Client: The target is the regulatory protein RecX from Duncaniella, possibly a single domain of it: MRKLEELNFVDDFRYARAYAHDKLEYSGWGRNKIIQGLWAKRLSRAAIEQSLSEIEDEQYFDIARRVIKAKIRQSKEGVSTFDSRMKILRFAMQRGFEARIASSLLKDIIREMDDTDTDDETWDEQ

The starting nanobody is: QVQLVESGGGLVQPRGSLRLSCAASGFIEDFGLMSWYRQAPGKEREMVSTIVVADGDTNYSDSVKGRFTISRDNAKNTVYLHMNSLKPEDTAVYYCNAFTPLRNPWGQGTQVTVSS

Predicted complex (target, then binder):
């Protein structure tokens, strides 16, 4: 009885780790959405917390940045107005990225676009 | 469950000032966003200002930038909108909103009327 429960406990941690990795890498989900998915599968708080703690910051920020950039390219207004920037921010939050991270990355991306536009006068070469 | 209650609205003269308050009766997660919206008669509700809960970073619509200031007091779990240089065009019901992936509560609204 105890051996089987211990094995099930380990399997839950392995499951949560694989789930978190797959959803981040291949679905572009932030932590908040990954947590919701794991709770829906009835994983323990301990397994969920461990799986999230194993996500490296650089990987997480890189994927969040790519998700935000893709949404900007998809949108007609891009980031030209307050409304368009706030729509991008809320989209990233709905994908599970924390507001602080999404807001910071969005500001970085906008700054990078301004620097590129300033240095490159021929934007049809992008 | 989070409940939001706005206060501080009223009738004010042009170029006057008001401070709106939004008290939260529950936790807003550190990864959340708090906002002020407004809705004038016959118009769609529009976002006015936002504040990121975790670090206090703010954003403003062009129509209020330089005149309105959003702030938050974490100890009181309250968000403020300081409105200066008010115009008749600012007349609206002002709503407080919190946004996270899990919840999106709204307050009941508080009326601001700037006399013409």
């Amino acid at each position: 009885m105890r051996k089987l429960e211990e094995l099930n406990f380990v399997d839950d941690f392995r499951y949560a780790r694989a789930y978190a990795h797959d959803k981040l890498e291949y679905s572009g989900w932030g932590r908040n959405k990954i947590i919701q998915g794991l709770w829906a599968k009835r994983l323990s708080r301990a397994a969920i917390e461990q799986s999230l703690s194993e996500i490296e910051d650089e990987q997480y920020f890189d994927i969040a940045r790519r998700v935000i950039k893709a949404k900007i390219r998809q949108s007609k207004e891009g980031v030209s107005t307050f409304d368009s920037r706030m729509k991008i921010l809320r989209f990233a939050m709905q994908r599970g990225f924390e507001a602080r991270i999404a807001s910071s990355l969005l500001k970085d991306i906008i700054r990078e676009m301004d620097d590129t536009d300033t240095d490159d006068e021929t934007w049809d070469e992008q | 469950q989070v409940q939001l209650v706005e206060s501080g609205g009223g009738l004010v003269q042009p170029r006057g000032s008001l401070r709106l308050s939004c008290a939260a009766s529950g936790f807003i997660e550190d990864f959340g966003l708090m906002s002020w919206y407004r809705q004038a008669p016959g118009k769609e509700r529009e976002m006015v200002s936002t504040i990121v809960v975790a670090d206090g970073d703010t954003n403003y619509s062009d129509s209020v930038k330089g005149r309105f200031t959003i702030s938050r007091d974490n100890a009181k779990n309250t968000v403020y909108l300081h409105m200066n240089s008010l115009k008749p065009e600012d007349t609206a019901v002002y709503y407080c909103n919190a946004f996270t992936p899990l919840r999106n509560p709204w307050g009941q609204g508080t009326q601001v009327t700037v006399s013409s």

Consultant: Every structure and binding effect discussed here is a computational prediction, not a measurement.

Client: Numbering straight along each chain, the first trial pairs V52A with F99V in the nanobody. How does it fare?

Consultant: It comes out far behind the starting design in the prediction. V52, in CDR2, rests against the target's A99 and R100, while F99, in CDR3, lies against its R90, M93 and Q94. With both shortened, no reliable pose emerges. Lost hydrophobic packing is a likely cause, but neither substitution can be blamed individually.

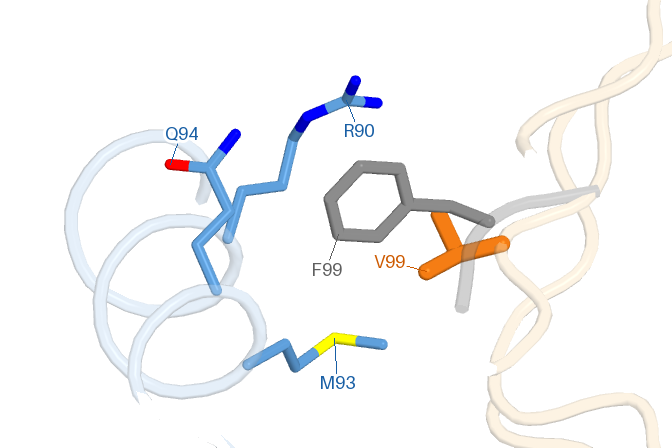
F99V beside the target's R90, M93 and Q94, with the variant laid onto the earlier pose, the old side chain in gray, the new in orange and target residues in blue. In every panel, a dashed line is a polar contact in that particular model; only those that persist from model to model count as bonds in the text.

Client: What about F31Y in CDR1?

Consultant: The prediction puts it level with the starting design, which remains the running best. F31 touches the target's N32 and E98 and makes a backbone hydrogen bond to its A99. Y31 keeps no consistent contact, while the binder's T50 settles against target M86. The F31 contacts therefore seem dispensable.

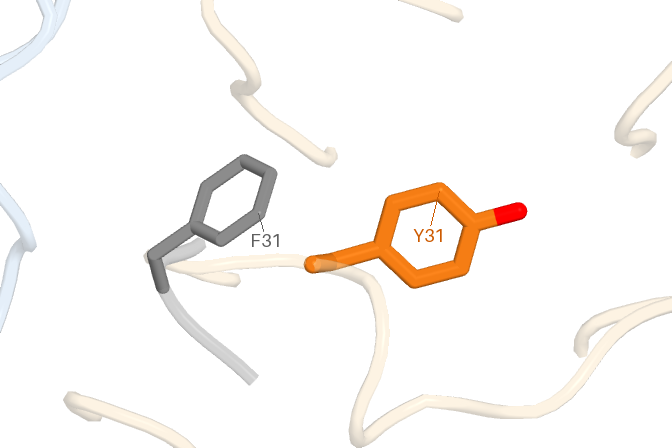
F31Y, with the old binder laid onto the new pose and no target residue near enough to draw.

Client: And D55R in CDR2?

Consultant: That comes out far behind in the prediction. Both side chains lie against the target's R100, but a negative charge becomes a positive one. Repulsion between the arginines is a plausible explanation.

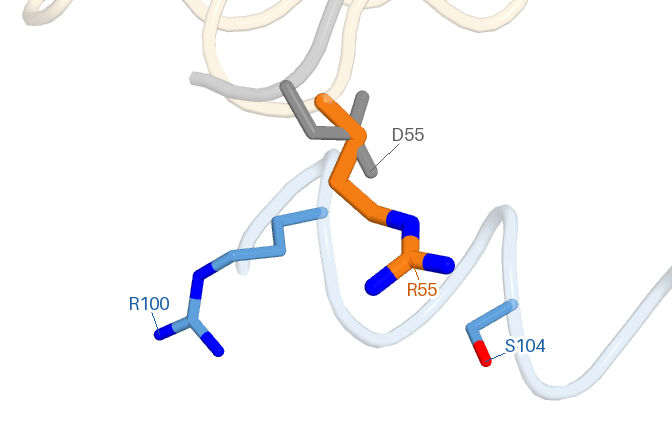
D55R with the target's R100 and S104.

Client: What does D57L do in the same loop?

Consultant: In the prediction, it falls far behind the running best. D57 hydrogen-bonds to the target's S103 and forms a salt bridge with its K107. Leucine's side chain can do neither, which may be why the complex has no dependable pose.

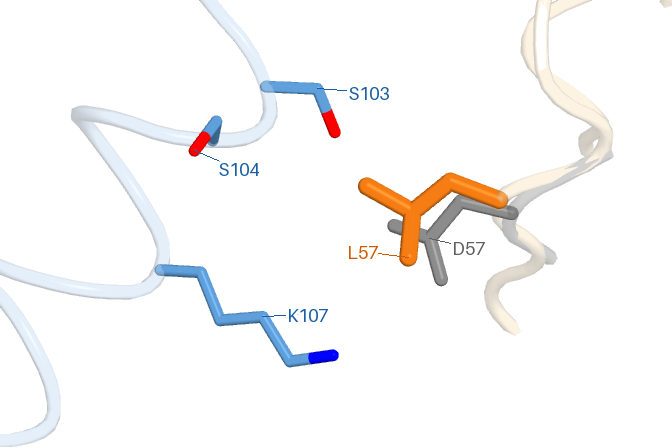
D57L with the target's S103, S104 and K107.

Client: How does G32P in CDR1 compare?

Consultant: It comes out behind by a large predicted margin. The binder's G32 only grazes the target's M93 and A99, and proline holds no stable contact. Binder T50 gains contact with target M86, but binder A54 leaves target R100. The loop may need glycine's small size or its backbone freedom.

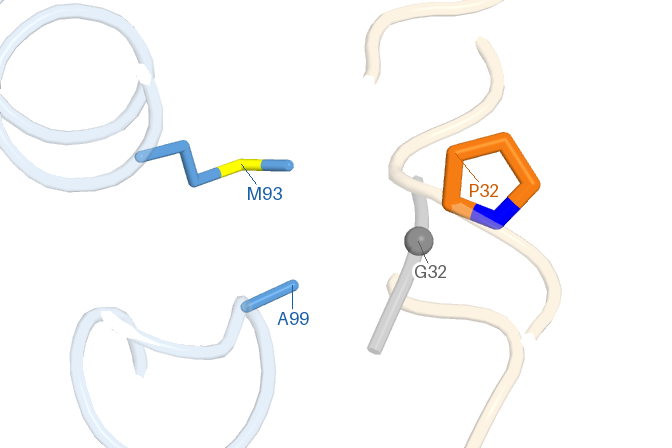
G32P with the target's M93 and A99.

Client: What happens with D57N?

Consultant: The prediction places it behind the running best. Asparagine has nearly aspartate's shape but no charge. It hydrogen-bonds to the target's K107, losing the salt bridge and the bond to S103, while binder T50 again meets target M86. With leucine also behind, this suggests that the negative charge matters.

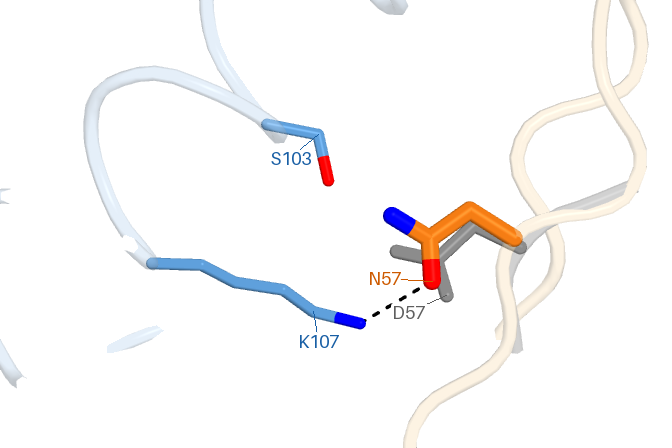
D57N with the target's S103 and K107.

Client: Suppose G32Y is combined with L102S?

Consultant: The pair comes out far behind in the prediction. Tyrosine adds a large ring where glycine skims the target's M93 and A99, and serine replaces a CDR3 leucine that leans on its Q36. No convincing pose results. Crowding, lost packing or both could be responsible.

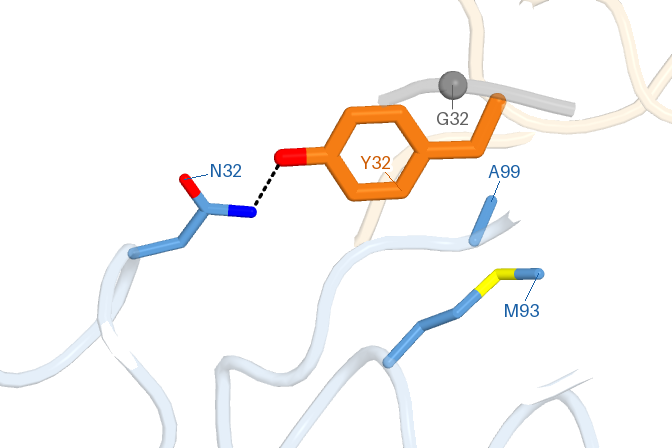
G32Y with the target's N32, M93 and A99.

Client: Where does D55E land?

Consultant: Behind the running best in the prediction. Glutamate keeps the charge and still touches the target's R100, but binder A54 loses its contact with that arginine, while binder T50 picks up target M86. Charge alone seems insufficient, and aspartate's shorter reach may fit the loop better.

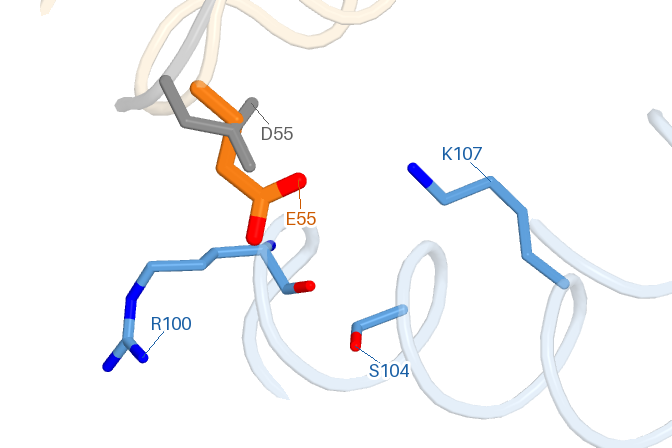
D55E with the target's R100, S104 and K107.

Client: And G32F by itself?

Consultant: Its predicted standing is far behind. Replacing the glycine near the target's M93 and A99 with an aromatic ring leaves no trustworthy pose, this time with no accompanying substitution. Together with proline and tyrosine, that suggests little room for a side chain, or a backbone shape that needs glycine.

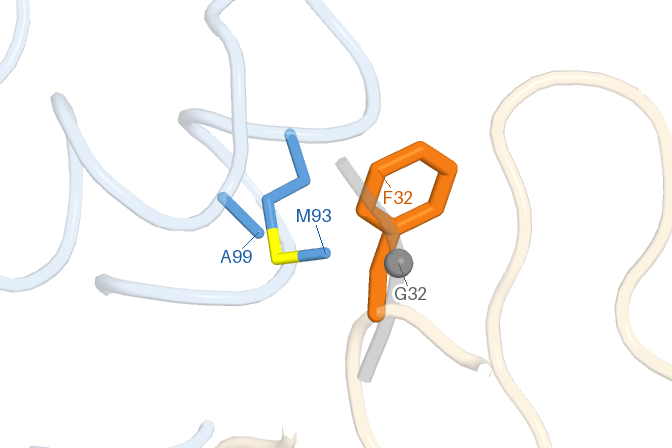
G32F with the target's M93 and A99.

Client: What comes of T50D in CDR2?

Consultant: It comes out far behind in the prediction. T50 lightly brushes the target's M86, and with aspartate the binder finds no reliable placement. A charge beside that hydrophobic side chain is probably costly to bury, so even a faint contact can restrict what fits.

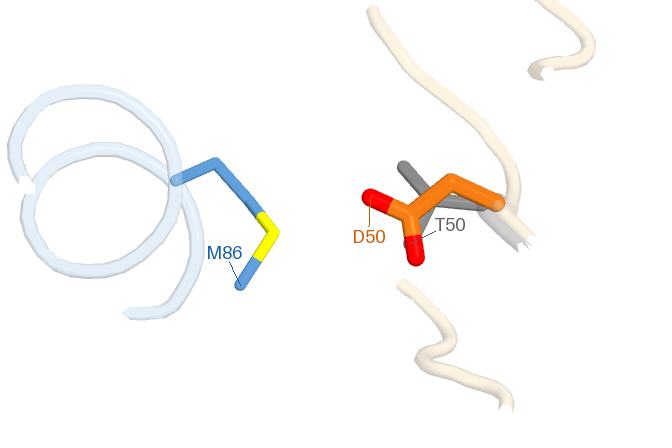
T50D with the target's M86.

Client: How about D57L together with P101N in CDR3?

Consultant: The prediction leaves this pair far behind, and the pose shifts. L57 just skims the target's S103, without aspartate's hydrogen bond or its salt bridge to K107. N101 touches the target's N32, as proline does. Since D57L is far behind alone, this says little about asparagine at 101.

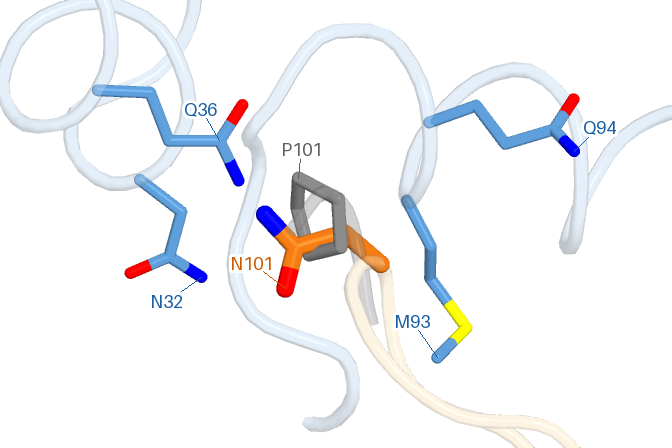
P101N with the target's N32, Q36, M93 and Q94.

Client: What does A54E do in CDR2?

Consultant: It comes out ahead in the prediction and becomes the running best. Alanine simply rests against the target's R100. Glutamate keeps that contact and adds a salt bridge to the same arginine, which probably accounts for the gain.

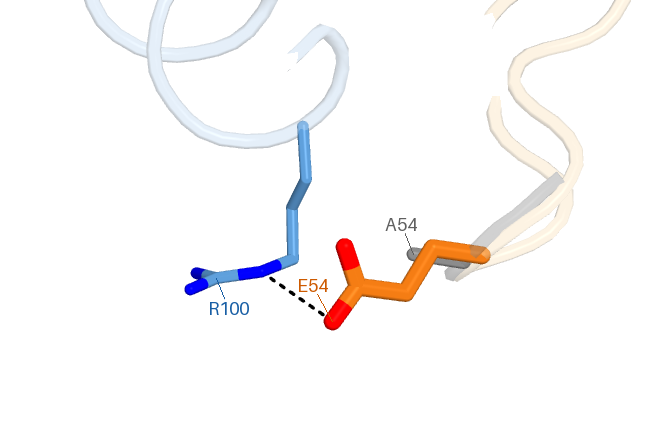
A54E with the target's R100.

Client: On that design, what about E54R with L102V?

Consultant: Together they finish far behind in the prediction. R54 loses both the packing and the salt bridge with the target's R100, whereas V102 still reaches its Q36, as leucine does. The charge reversal is the likelier cause, though the trial does not separate the substitutions.

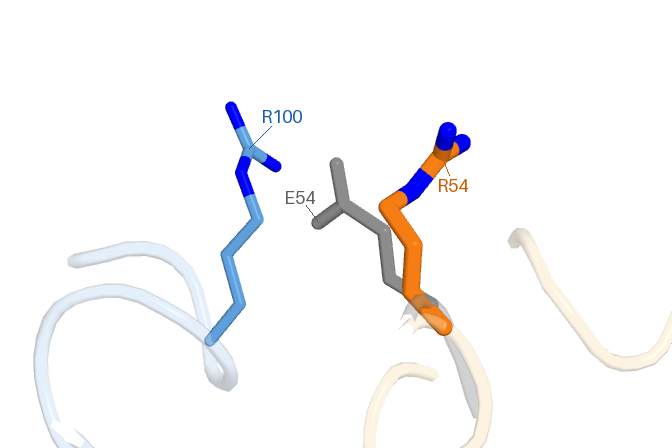
E54R with the target's R100.

Client: How does D55E fare with E54 beside it?

Consultant: It comes out behind in this prediction too. Either acid at 55 lies against the target's R100, and binder T50 gains contact with target M86. Those contacts do not explain the drop, but aspartate is favored in both backgrounds.

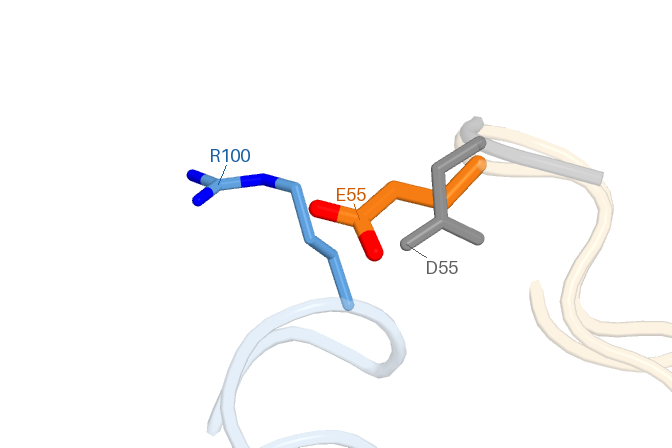
D55E with the target's R100.

Client: And P101H?

Consultant: The prediction puts it ahead, so it joins A54E in the running best. In the preceding design, proline only brushes the target's N32, Q36 and M93. Histidine sits properly against N32 and Q36. Its larger, polar ring plausibly suits these amide side chains and fills space that proline leaves open.

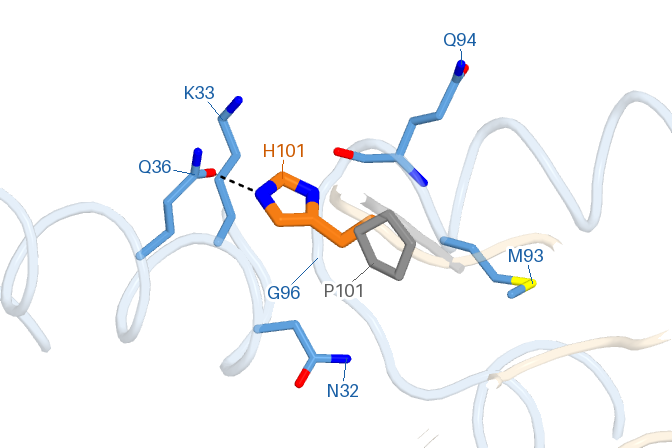
P101H with the target's N32, K33, Q36, M93, Q94 and G96.

Client: What happens when F31L is paired with N59Y?

Consultant: They come out ahead in the prediction, and both enter the running best. By now F31 has no lasting target contact, and neither does leucine. In CDR2, N59 touches only the target's M86, while tyrosine spreads across F82, M86, L89, S103 and K107 and hydrogen-bonds to S103. Binder L33 also gains target A99, D57 packs against target K107, and the backbone of binder T58 hydrogen-bonds to that lysine. A ring with a polar tip suits this mixed surface, so tyrosine is the likelier contributor, though it is not tested alone.

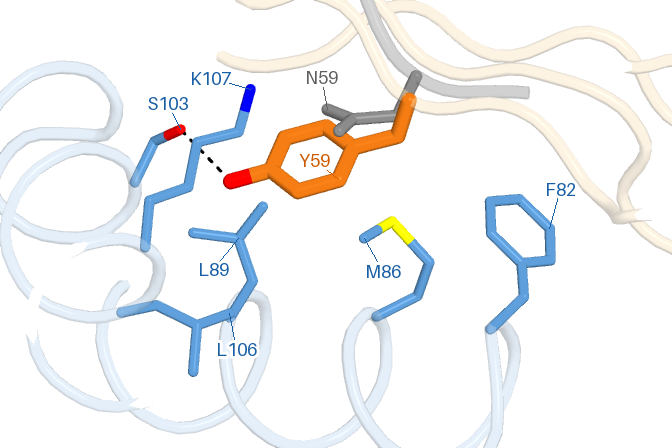
N59Y with the target's F82, M86, L89, S103, L106 and K107.

Client: What does D57E do there?

Consultant: It draws level in the prediction, and the running best keeps aspartate. Glutamate preserves the packing and salt bridge with the target's K107 but loses the hydrogen bond to S103, and binder Y59 no longer packs against that serine. Set beside leucine and asparagine, this suggests that charge matters more than exact length at 57.

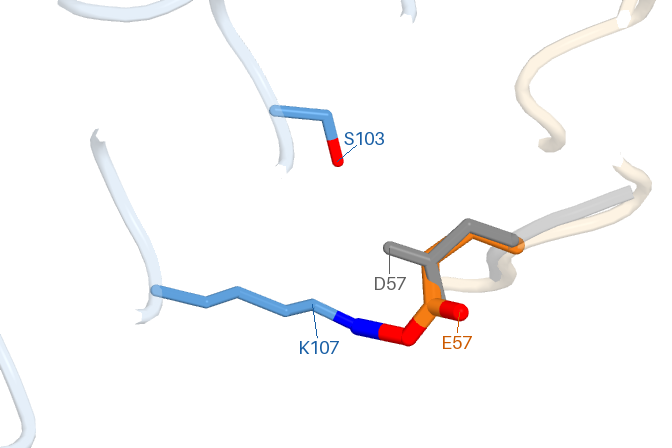
D57E with the target's S103 and K107.

Client: Which design is best overall?

Consultant: The one carrying F31L, A54E, N59Y and P101H comes out far ahead of the start in the prediction, with a confidently modelled interface. Its sequence is: QVQLVESGGGLVQPRGSLRLSCAASGFIEDLGLMSWYRQAPGKEREMVSTIVVEDGDTYYSDSVKGRFTISRDNAKNTVYLHMNSLKPEDTAVYYCNAFTHLRNPWGQGTQVTVSS

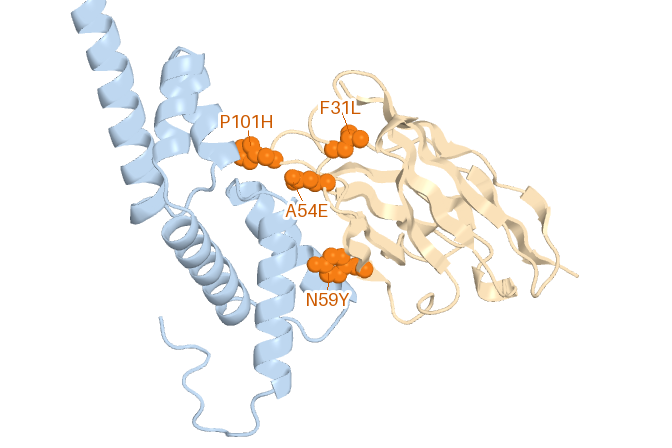
The whole final complex, with the target in pale blue, the binder in pale orange and side chains that differ from the start as orange spheres.

Client: So what does this target want from a binder?

Consultant: The predictions favor acidic CDR2 residues facing the basic side chains on this largely helical site. Binder E54 and D55 meet the target's R100, with aspartate preferred at 55, and either acid at 57 pairs with its K107.

They also favor hydrophobic and aromatic cover for the target's F82, M86, L89, M93 and A99, supplied by the binder's L33, M47, T50, V52, Y59 and F99. Binder Y37 and N97 hydrogen-bond to target R90, though neither is varied. At 101 the preference is for a polar ring: in the final model, histidine touches the target's N32 and K33 and hydrogen-bonds to its Q36 and the backbone of M93 and Q94, with binder L102 also against Q36.

Binder position 31 appears tolerant, while 32 is best left as glycine. The predictions argue against positive charge facing the target's R100, an uncharged residue at binder 57, aspartate at 50, and shrinking V52 and F99 together.